User: The target is a PRC-barrel domain-containing protein from an unclassified Streptomyces.

Target sequence: MLLSEISGRTVMSAAEATTLGVVDGLVLAPGRGRVAALRLRRTGGSANLLPWSGIRAVGEDAVMAADRDALRRPDGELKPLAEASEDLVGKRLLTDAGTDEGQLADIDFSADSGVVLALRTDSGQYPGTALVGIGSYAAVLRVP

Starting minibinder: SKKERKEKVDAMLREFFEIFKAKFVLPGATAEEFEALDFDEDFEVTDDGELEVKPGSSLVARRLGDIFQRYIEIEMN

Predicted starting complex, target first:
């Protein structure tokens, strides 16, 4: 599943049978190589994160959340991850040896597990396990 | 301005420093060497927006300083 494919997908509550919002991006947990949450827009409030644990299913037409209470504000442990994960597409990729690997173009992740499978650039891709951390200035990759 | 460049470089490198320290990114560095790193004790961003490694800093700090200087060159040019 690509970030570009899930972006714009409707998020619905299974319990209430209502629309909760629209996928606007990912929140990554680089240390675990995982998607920590989906970032939503049009949620009607400050609770705009859907943690991975709150996802019941990722369908072609909609993401199903368990219920409305699955949404979280960007606070606690999610806050720094959400801030670092702003504007992921276009973020510079730098290696732990000080080299420039271009810009992040897309993210491939497992819709079943939330594991980050690949980081895609214009010139290639990196395994999700190469991601060391994400800052506001760049993401850091581990060289092989 | 020089002040704005210095502040931007300082903020940027502190963020990268925390990423490196949290993940023990430097090959061959021991846990003790990594734990001994302190941004304020080991590094200084000059008025010209360059990085200096302070006197008496460890070899690990010097290796990290070389990487960070390359980051400055990439991000600020």
């Amino acid at each position: 599943m690509l970030l570009s494919e899930i972006s714009g997908r409707t998020v619905m509550s299974a319990a209430e049978a209502t629309t909760l919002g629209v996928v606007d991006g990912l929140v990554l947990a680089p240390g675990r190589g995982r998607v920590a949450a989906l970032r939503l827009r049009r949620t009607g409030g400050s609770a705009n994160l859907l943690p991975w644990s709150g996802i019941r299913a990722v369908g072609e037409d909609a993401v199903m959340a368990a219920d409305r209470d699955a949404l979280r504000r960007p606070d606690g442990e999610l806050k720094p991850l959400a801030e670092a994960s702003e504007d992921l597409v276009g973020k510079r990729l730098l290696t732990d040896a000080g080299t420039d690997e271009g810009q992040l173009a897309d993210i491939d992740f497992s819709a079943d597990s939330g594991v980050v499978l690949a980081l895609r650039t214009d010139s290639g891709q990196y395994p999700g396990t190469a991601l060391v951390g994400i800052g506001s200035y760049a993401a850091v990759l581990r060289v092989p | 301005s020089k002040k704005e460049r210095k502040e931007k470089v300082d903020a940027m490198l502190r963020e990268f420093f925390e990423i490196f320290k949290a993940k023990f990114v430097l090959p061959g560095a021991t846990a003790e060497e990594f734990e001994a790193l302190d941004f304020d004790e080991d590094f200084e961003v000059t008025d010209d927006g360059e990085l200096e490694v302070k006197p008496g800093s460890s070899l690990v700090a010097r290796r990290l300083g070389d990487i960070f200087q390359r980051y400055i060159e990439i991000e600020m040019n």

Model: Every structure and effect discussed here is predicted, and none is measured.

User: Binder Met12 rests on target Tyr137, and binder Ile74 on target Arg92, Leu94 and Asp100. Does changing methionine 12 to serine and isoleucine 74 to threonine strengthen binding?

Model: No, predicted binding gets far weaker, and no reliable complex emerges. Both side chains become smaller and more polar, probably sacrificing hydrophobic packing, but their effects can't be separated.

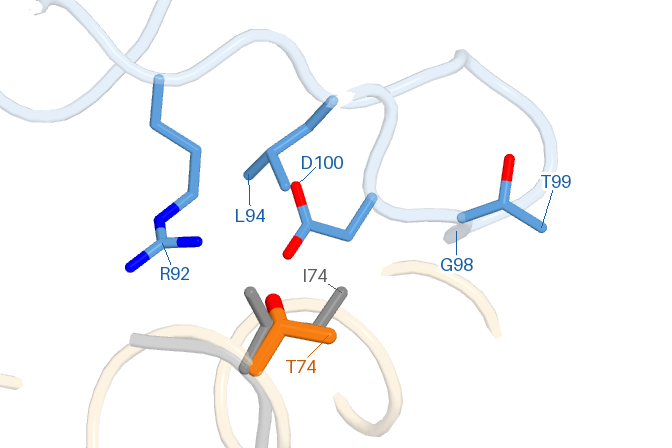
Isoleucine 74 to threonine is overlaid on the earlier pose, with the old side chain gray, the new one orange and target residues, including Arg92, Leu94 and Asp100, blue. Each close-up shows one of several predicted models, with close polar atoms joined by dashes; the text counts only contacts that most of the models share.

User: Ile67, in the binder's third helix, lies against target Asp96 and Ala97. Is binding preserved in the isoleucine 67 to alanine variant?

Model: No, it's predicted to fall sharply, leaving the binder's placement uncertain. Alanine's methyl group is probably too short to cover that target loop.

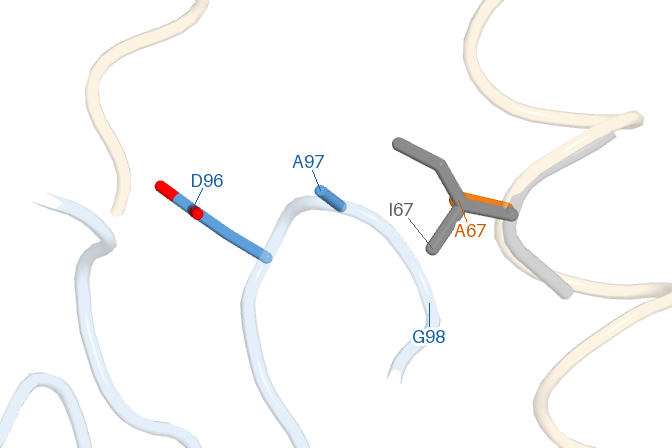
Isoleucine 67 to alanine is overlaid on the earlier pose beside target Asp96 and Ala97.

User: In the binder's first helix, Ala11 grazes target Tyr137 and Met12 presses against it. Any binding benefit from alanine 11 to phenylalanine with methionine 12 to glutamine?

Model: None. The pair is a large predicted liability, with no dependable pose. Phenylalanine might crowd the tyrosine, or polar glutamine might cover its ring poorly.

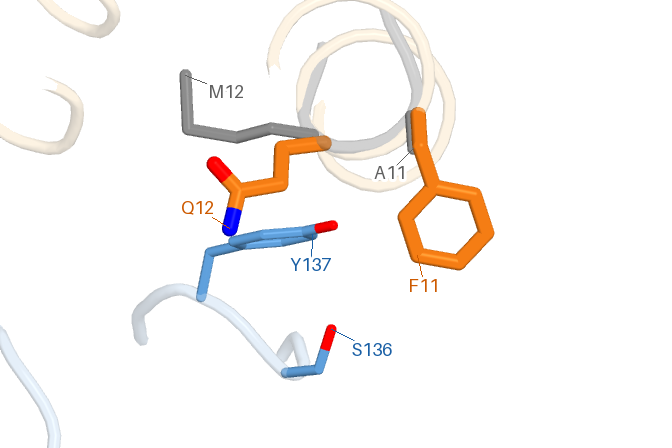
Alanine 11 to phenylalanine and methionine 12 to glutamine appear on the earlier pose near target Ser136 and Tyr137.

User: Binder Tyr71 contacts target Leu94 and Gly98 and hydrogen-bonds to the Thr95 backbone. Rank tyrosine 71 to histidine against the working design: which binds more strongly?

Model: The working design, by a wide predicted margin. The variant's contacts are uncertain, but histidine's shorter reach may prevent it from supplying both the packing and the hydrogen bond.

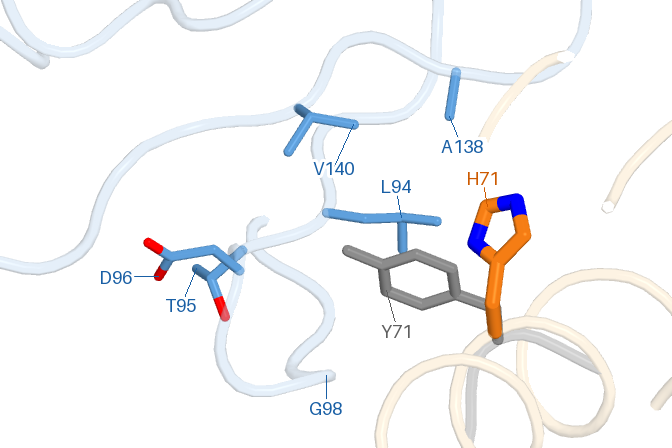
Tyrosine 71 to histidine is set on the earlier pose near target Leu94, Thr95 and Gly98.

User: Binder Ile19 sits on target strand residues Gly133 and Val140. Tell me whether the isoleucine 19 to arginine variant gains or loses affinity.

Model: It loses a great deal of predicted affinity and has no convincing pose. A long, charged side chain probably suits this nonpolar patch badly.

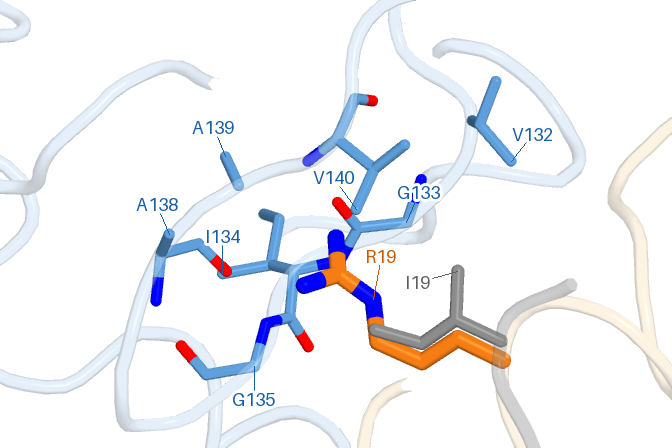
Isoleucine 19 to arginine is superimposed on the earlier pose near target Gly133 and Val140.

User: Binder Phe20, in the first helix, meets target Asp96 and Val140. Does phenylalanine 20 to valine strengthen binding?

Model: No, modelled binding gets much weaker, and the complex is poorly defined. Valine likely can't fill the ring's space, and it is less favorable in a helix.

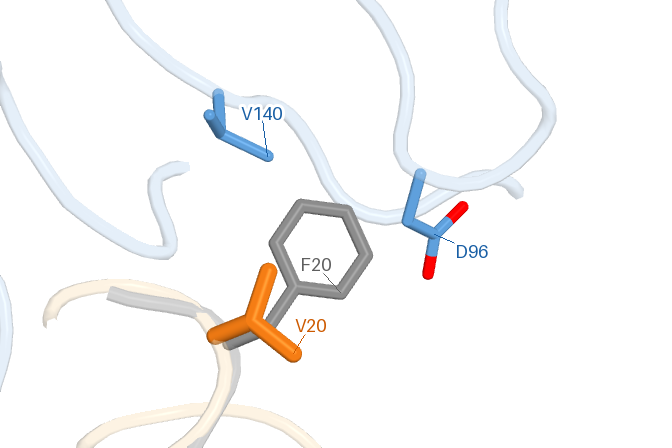
Phenylalanine 20 to valine appears on the earlier pose beside target Asp96 and Val140.

User: Binder Lys23 touches target Val132 from the end of that helix. Is binding preserved in the lysine 23 to proline variant?

Model: No, it's greatly reduced in the prediction, with no trustworthy placement. Proline lacks lysine's reach and a backbone amide hydrogen, so it may lose the contact and distort the helix.

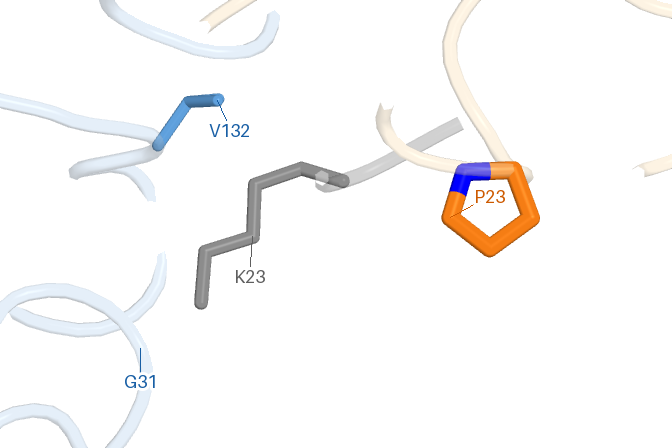
Lysine 23 to proline is overlaid on the earlier pose near target Gly31 and Val132.

User: At that same contact with target Val132, any binding benefit from lysine 23 to glutamate?

Model: None. It's a major predicted liability, again without a settled pose. Glutamate suits helices, so distortion alone is unlikely to explain both results. Lysine's positive charge or long aliphatic stem may matter.

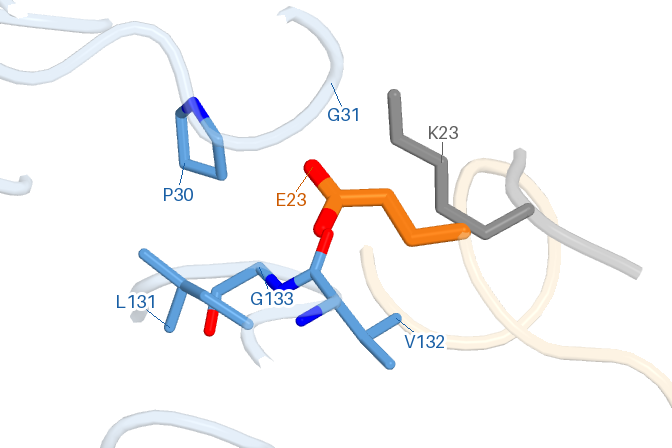
Lysine 23 to glutamate is set on the earlier pose near target Pro30 and Val132.

User: Return to binder Phe20, against target Asp96 and Val140. How does phenylalanine 20 to asparagine rank against the working design?

Model: The working design is expected to bind far more strongly, and the variant can't be placed reliably. With both valine and asparagine faring badly, the position seems to need hydrophobic bulk.

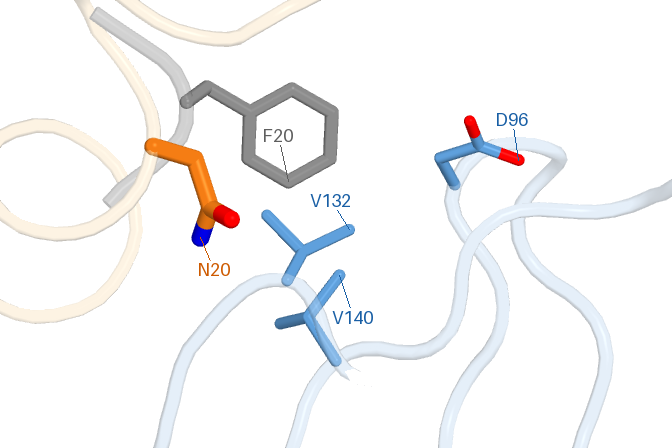
Phenylalanine 20 to asparagine appears on the earlier pose near target Asp96, Val132 and Val140.

User: Binder loop residues Phe24 and Pro27 make no lasting target contact. Tell me whether phenylalanine 24 to glutamine with proline 27 to lysine gains or loses affinity.

Model: It gains predicted affinity and becomes the working design. Lys27 hydrogen-bonds to the backbone of target Val143 and Pro144, Gln24 brushes target Arg142, and the backbone of binder Lys23 bonds to that arginine. Binder Ile19 loses its packing against target Gly133, and binder Arg70 its bond to target Ala97. Gripping the end of the target chain probably outweighs those losses, though neither edit can take sole credit.

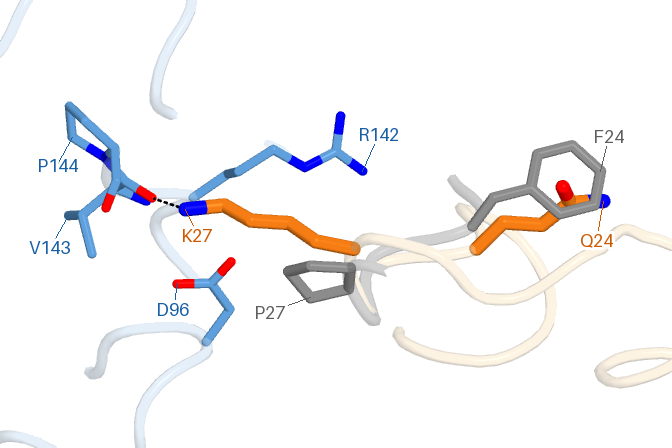
Phenylalanine 24 to glutamine and proline 27 to lysine are shown with target Arg142, Val143 and Pro144.

User: Binder Met76, in the third helix, has no consistent target contact. Does methionine 76 to valine strengthen binding?

Model: Yes, it strengthens predicted binding and is kept. Val76 also stays off the target, while binder Arg70 regains its hydrogen bond to the target's Ala97 backbone. The effect may be indirect, as the edited residue's contacts don't explain it.

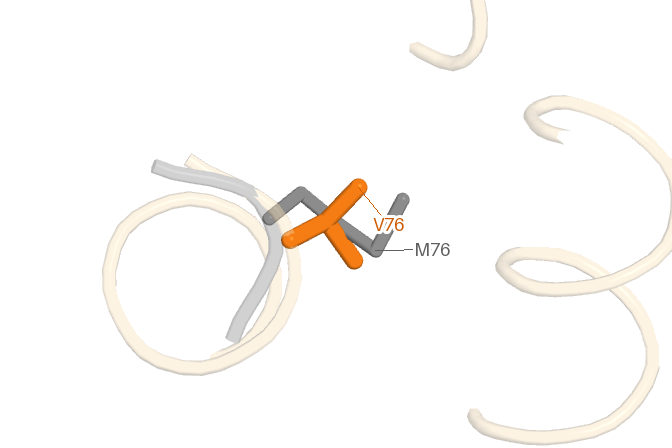
Methionine 76 to valine is shown with no target residue near enough to draw.

User: Binder Tyr71 still meets target Leu94, Gly98 and the Thr95 backbone. Is binding preserved in the tyrosine 71 to leucine variant?

Model: No, computed binding drops steeply and the pose becomes uncertain. Leucine offers neither ring nor hydroxyl. Together with histidine's result, this suggests the site needs tyrosine's combination of reach, packing and hydrogen bonding.

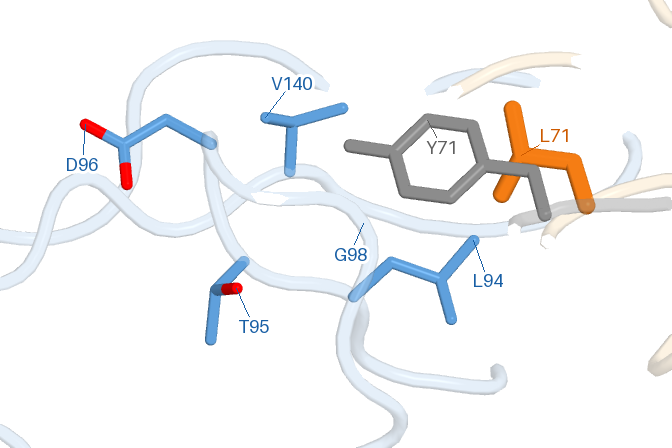
Tyrosine 71 to leucine is shown near target Leu94, Thr95 and Gly98.

User: Binder Glu75 lies against target Arg92 and forms a salt bridge with it. Any binding benefit from glutamate 75 to leucine?

Model: Yes, a predicted benefit, and the edit joins the working design. Leu75 covers target Arg92 and Leu94, and binder Val25 gains packing against target Val132. Binder Phe16, Ile19 and Ile74 ease away from target Leu94, Val140 and Arg92, respectively. Nonpolar coverage of this strand may be worth more than a salt bridge that competes with water.

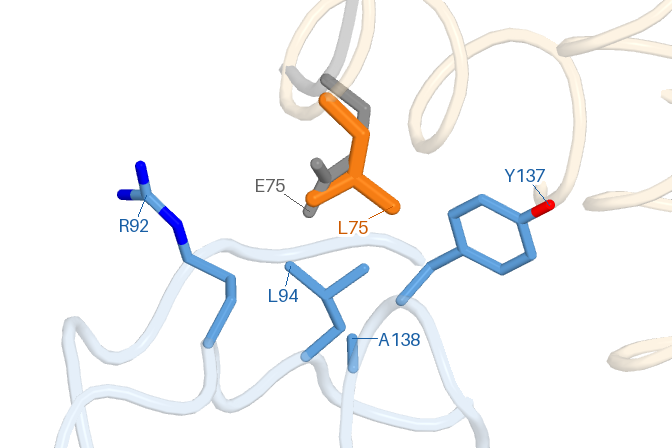
Glutamate 75 to leucine is shown beside target Arg92 and Leu94.

User: Binder Ile19 now only skims target Val132 through Gly135 and Val140, while binder Tyr71 holds target Leu94, Thr95 and Gly98. Rank isoleucine 19 to valine plus tyrosine 71 to glutamine against the working design.

Model: The working design is predicted to bind much more strongly. The variant adopts a different pose: Val19 touches target Leu117 and bonds through its backbone to target Gln125, while Gln71 meets target Thr129. Losing the tyrosine plausibly dislodges the binder, though the valine may contribute.

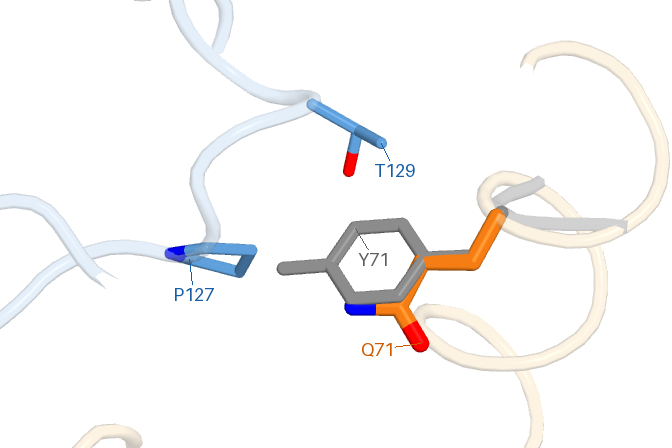
Tyrosine 71 to glutamine is shown near target Pro127 and Thr129, with the old binder laid onto the new pose.

User: Binder loop residue Leu26 just reaches target Asp96. Tell me whether the leucine 26 to methionine variant gains or loses affinity.

Model: Neither; predicted affinity is about unchanged, so leucine stays. Met26 makes no persistent contact. Binder Ile19 regains target Gly133, while binder Lys27 loses its bonds to target Val143 and Pro144, changes that may offset each other.

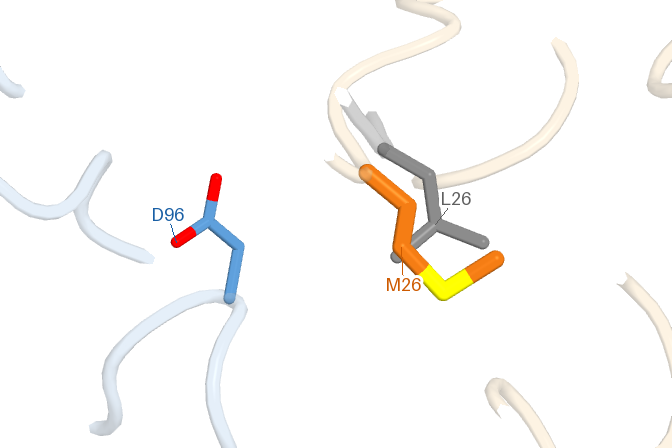
Leucine 26 to methionine is shown with target Asp96.

User: In the same loop, binder Val25 rests on target Asp96 and Val132. Does valine 25 to isoleucine strengthen binding?

Model: Yes, it strengthens modelled binding and is carried forward. Ile25 sits against target Val132 and Val140, and neither it nor binder Phe20 now packs against target Asp96. The extra carbon probably reaches the hydrophobic strand surface better.

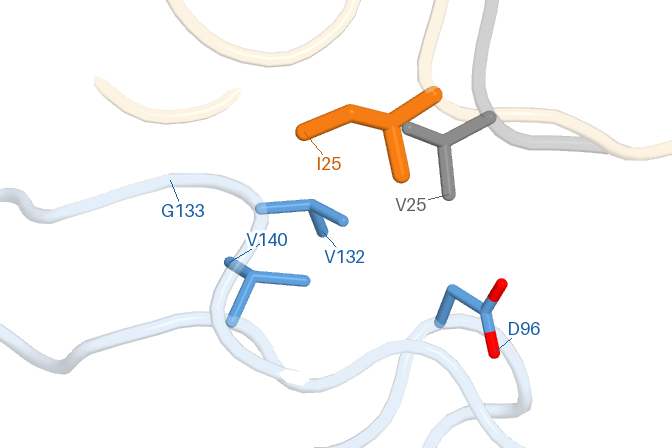
Valine 25 to isoleucine is shown near target Asp96, Val132 and Val140.

User: Binder Leu75 covers target Arg92 and Leu94. Is binding preserved in the leucine 75 to phenylalanine variant?

Model: No, predicted binding is reduced. Phe75 keeps both contacts and adds target Tyr137, while binder Phe20 and Ile74 regain target Asp96 and Arg92, respectively. These added contacts don't explain the loss, though the rigid ring may fit less comfortably.

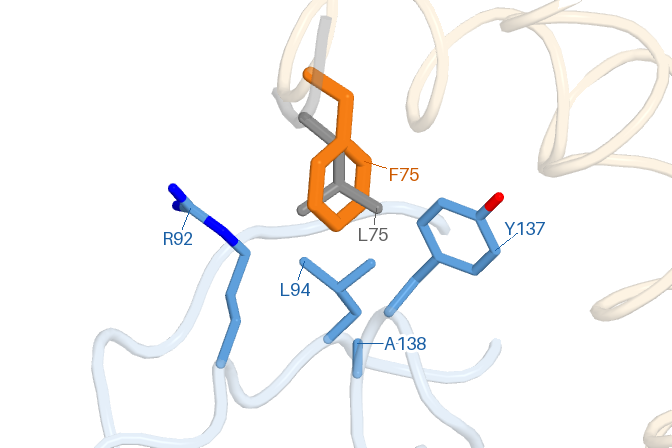
Leucine 75 to phenylalanine is shown with target Arg92, Leu94 and Tyr137.

User: Binder Phe16 contacts target Tyr137, Ala138 and Val140, and binder Ile74 contacts target Leu94, Thr99 and Asp100. Any binding benefit from phenylalanine 16 to leucine with isoleucine 74 to asparagine?

Model: None. It's a severe predicted liability. Leu16 shifts to target Leu94, while Asn74 touches target Asp100 and bonds through its backbone to target Arg92. Binder Glu15, Ile19 and Phe20 gain contacts, but binder Ile25 leaves target Val140 and binder Lys27 loses its hydrogen bonds. Reduced hydrophobic bulk on either helix could be responsible.

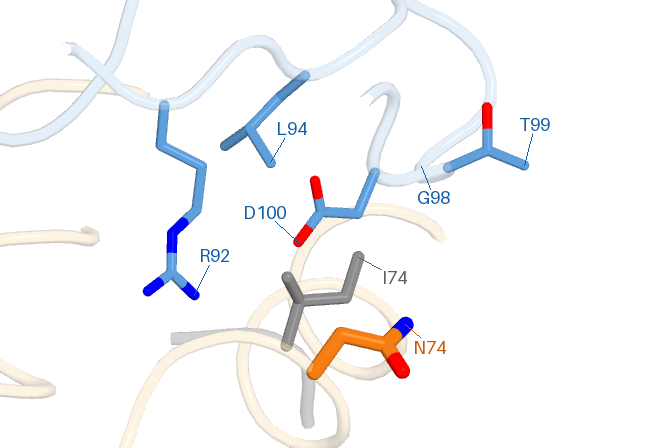
Isoleucine 74 to asparagine is shown near target Arg92, Leu94 and Asp100.

User: Binder Ala11 lightly touches target Tyr137. Rank alanine 11 to serine against the working design: which binds more strongly?

Model: Neither; they look equivalent in the prediction, so alanine stays. Ser11 hydrogen-bonds to target Tyr137, but this probably just replaces bonds to water.

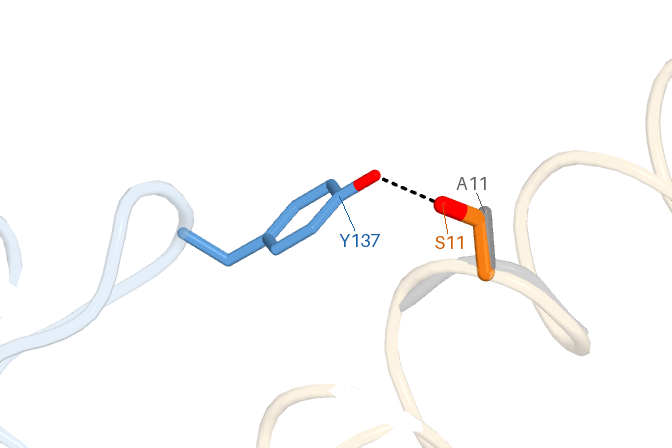
Alanine 11 to serine is shown beside target Tyr137.

User: Which design is best overall?

Model: The working design, which is predicted to bind far better than the start. It carries phenylalanine 24 to glutamine, valine 25 to isoleucine, proline 27 to lysine, glutamate 75 to leucine and methionine 76 to valine.

Final sequence: SKKERKEKVDAMLREFFEIFKAKQILKGATAEEFEALDFDEDFEVTDDGELEVKPGSSLVARRLGDIFQRYIEILVN

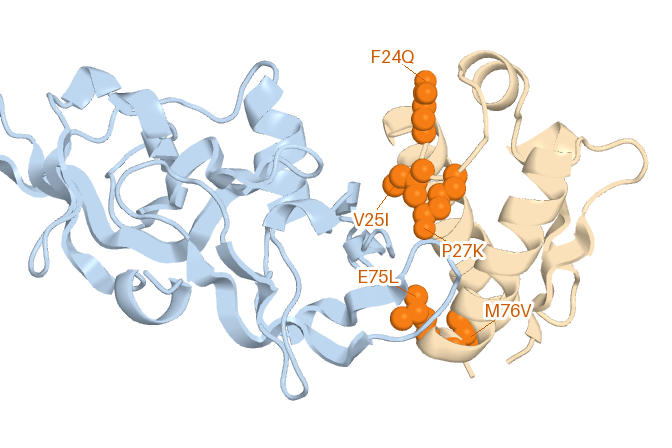
The final complex shows the target in pale blue, the binder in pale orange and side chains that differ from the start as orange spheres.

User: What does this target want from a binder?

Model: The predictions favor hydrophobic coverage of target Leu94, Val132, Tyr137 and Val140, edged with hydrogen bonds to the target backbone. The binder's first helix supplies Met12 and the aromatic Phe16 and Phe20, with Glu15 bonding to target Ser136 and lysine preferred at 23. Its loop does best with isoleucine at 25 and with Gln24 and Lys27 together, reaching the end of the target chain.

The binder's third helix favors branched nonpolar side chains at 67, 74 and 75, and tyrosine at 71 to bond to target Thr95. Its Arg70 bonds to target Ala97, and its Val76 helps without steady contact.

The predictions argue against shrinking the hydrophobic anchors or making them polar, and against arginine at binder position 19, proline or glutamate at 23, and phenylalanine at 75. An added contact or hydrogen bond alone doesn't ensure stronger predicted binding.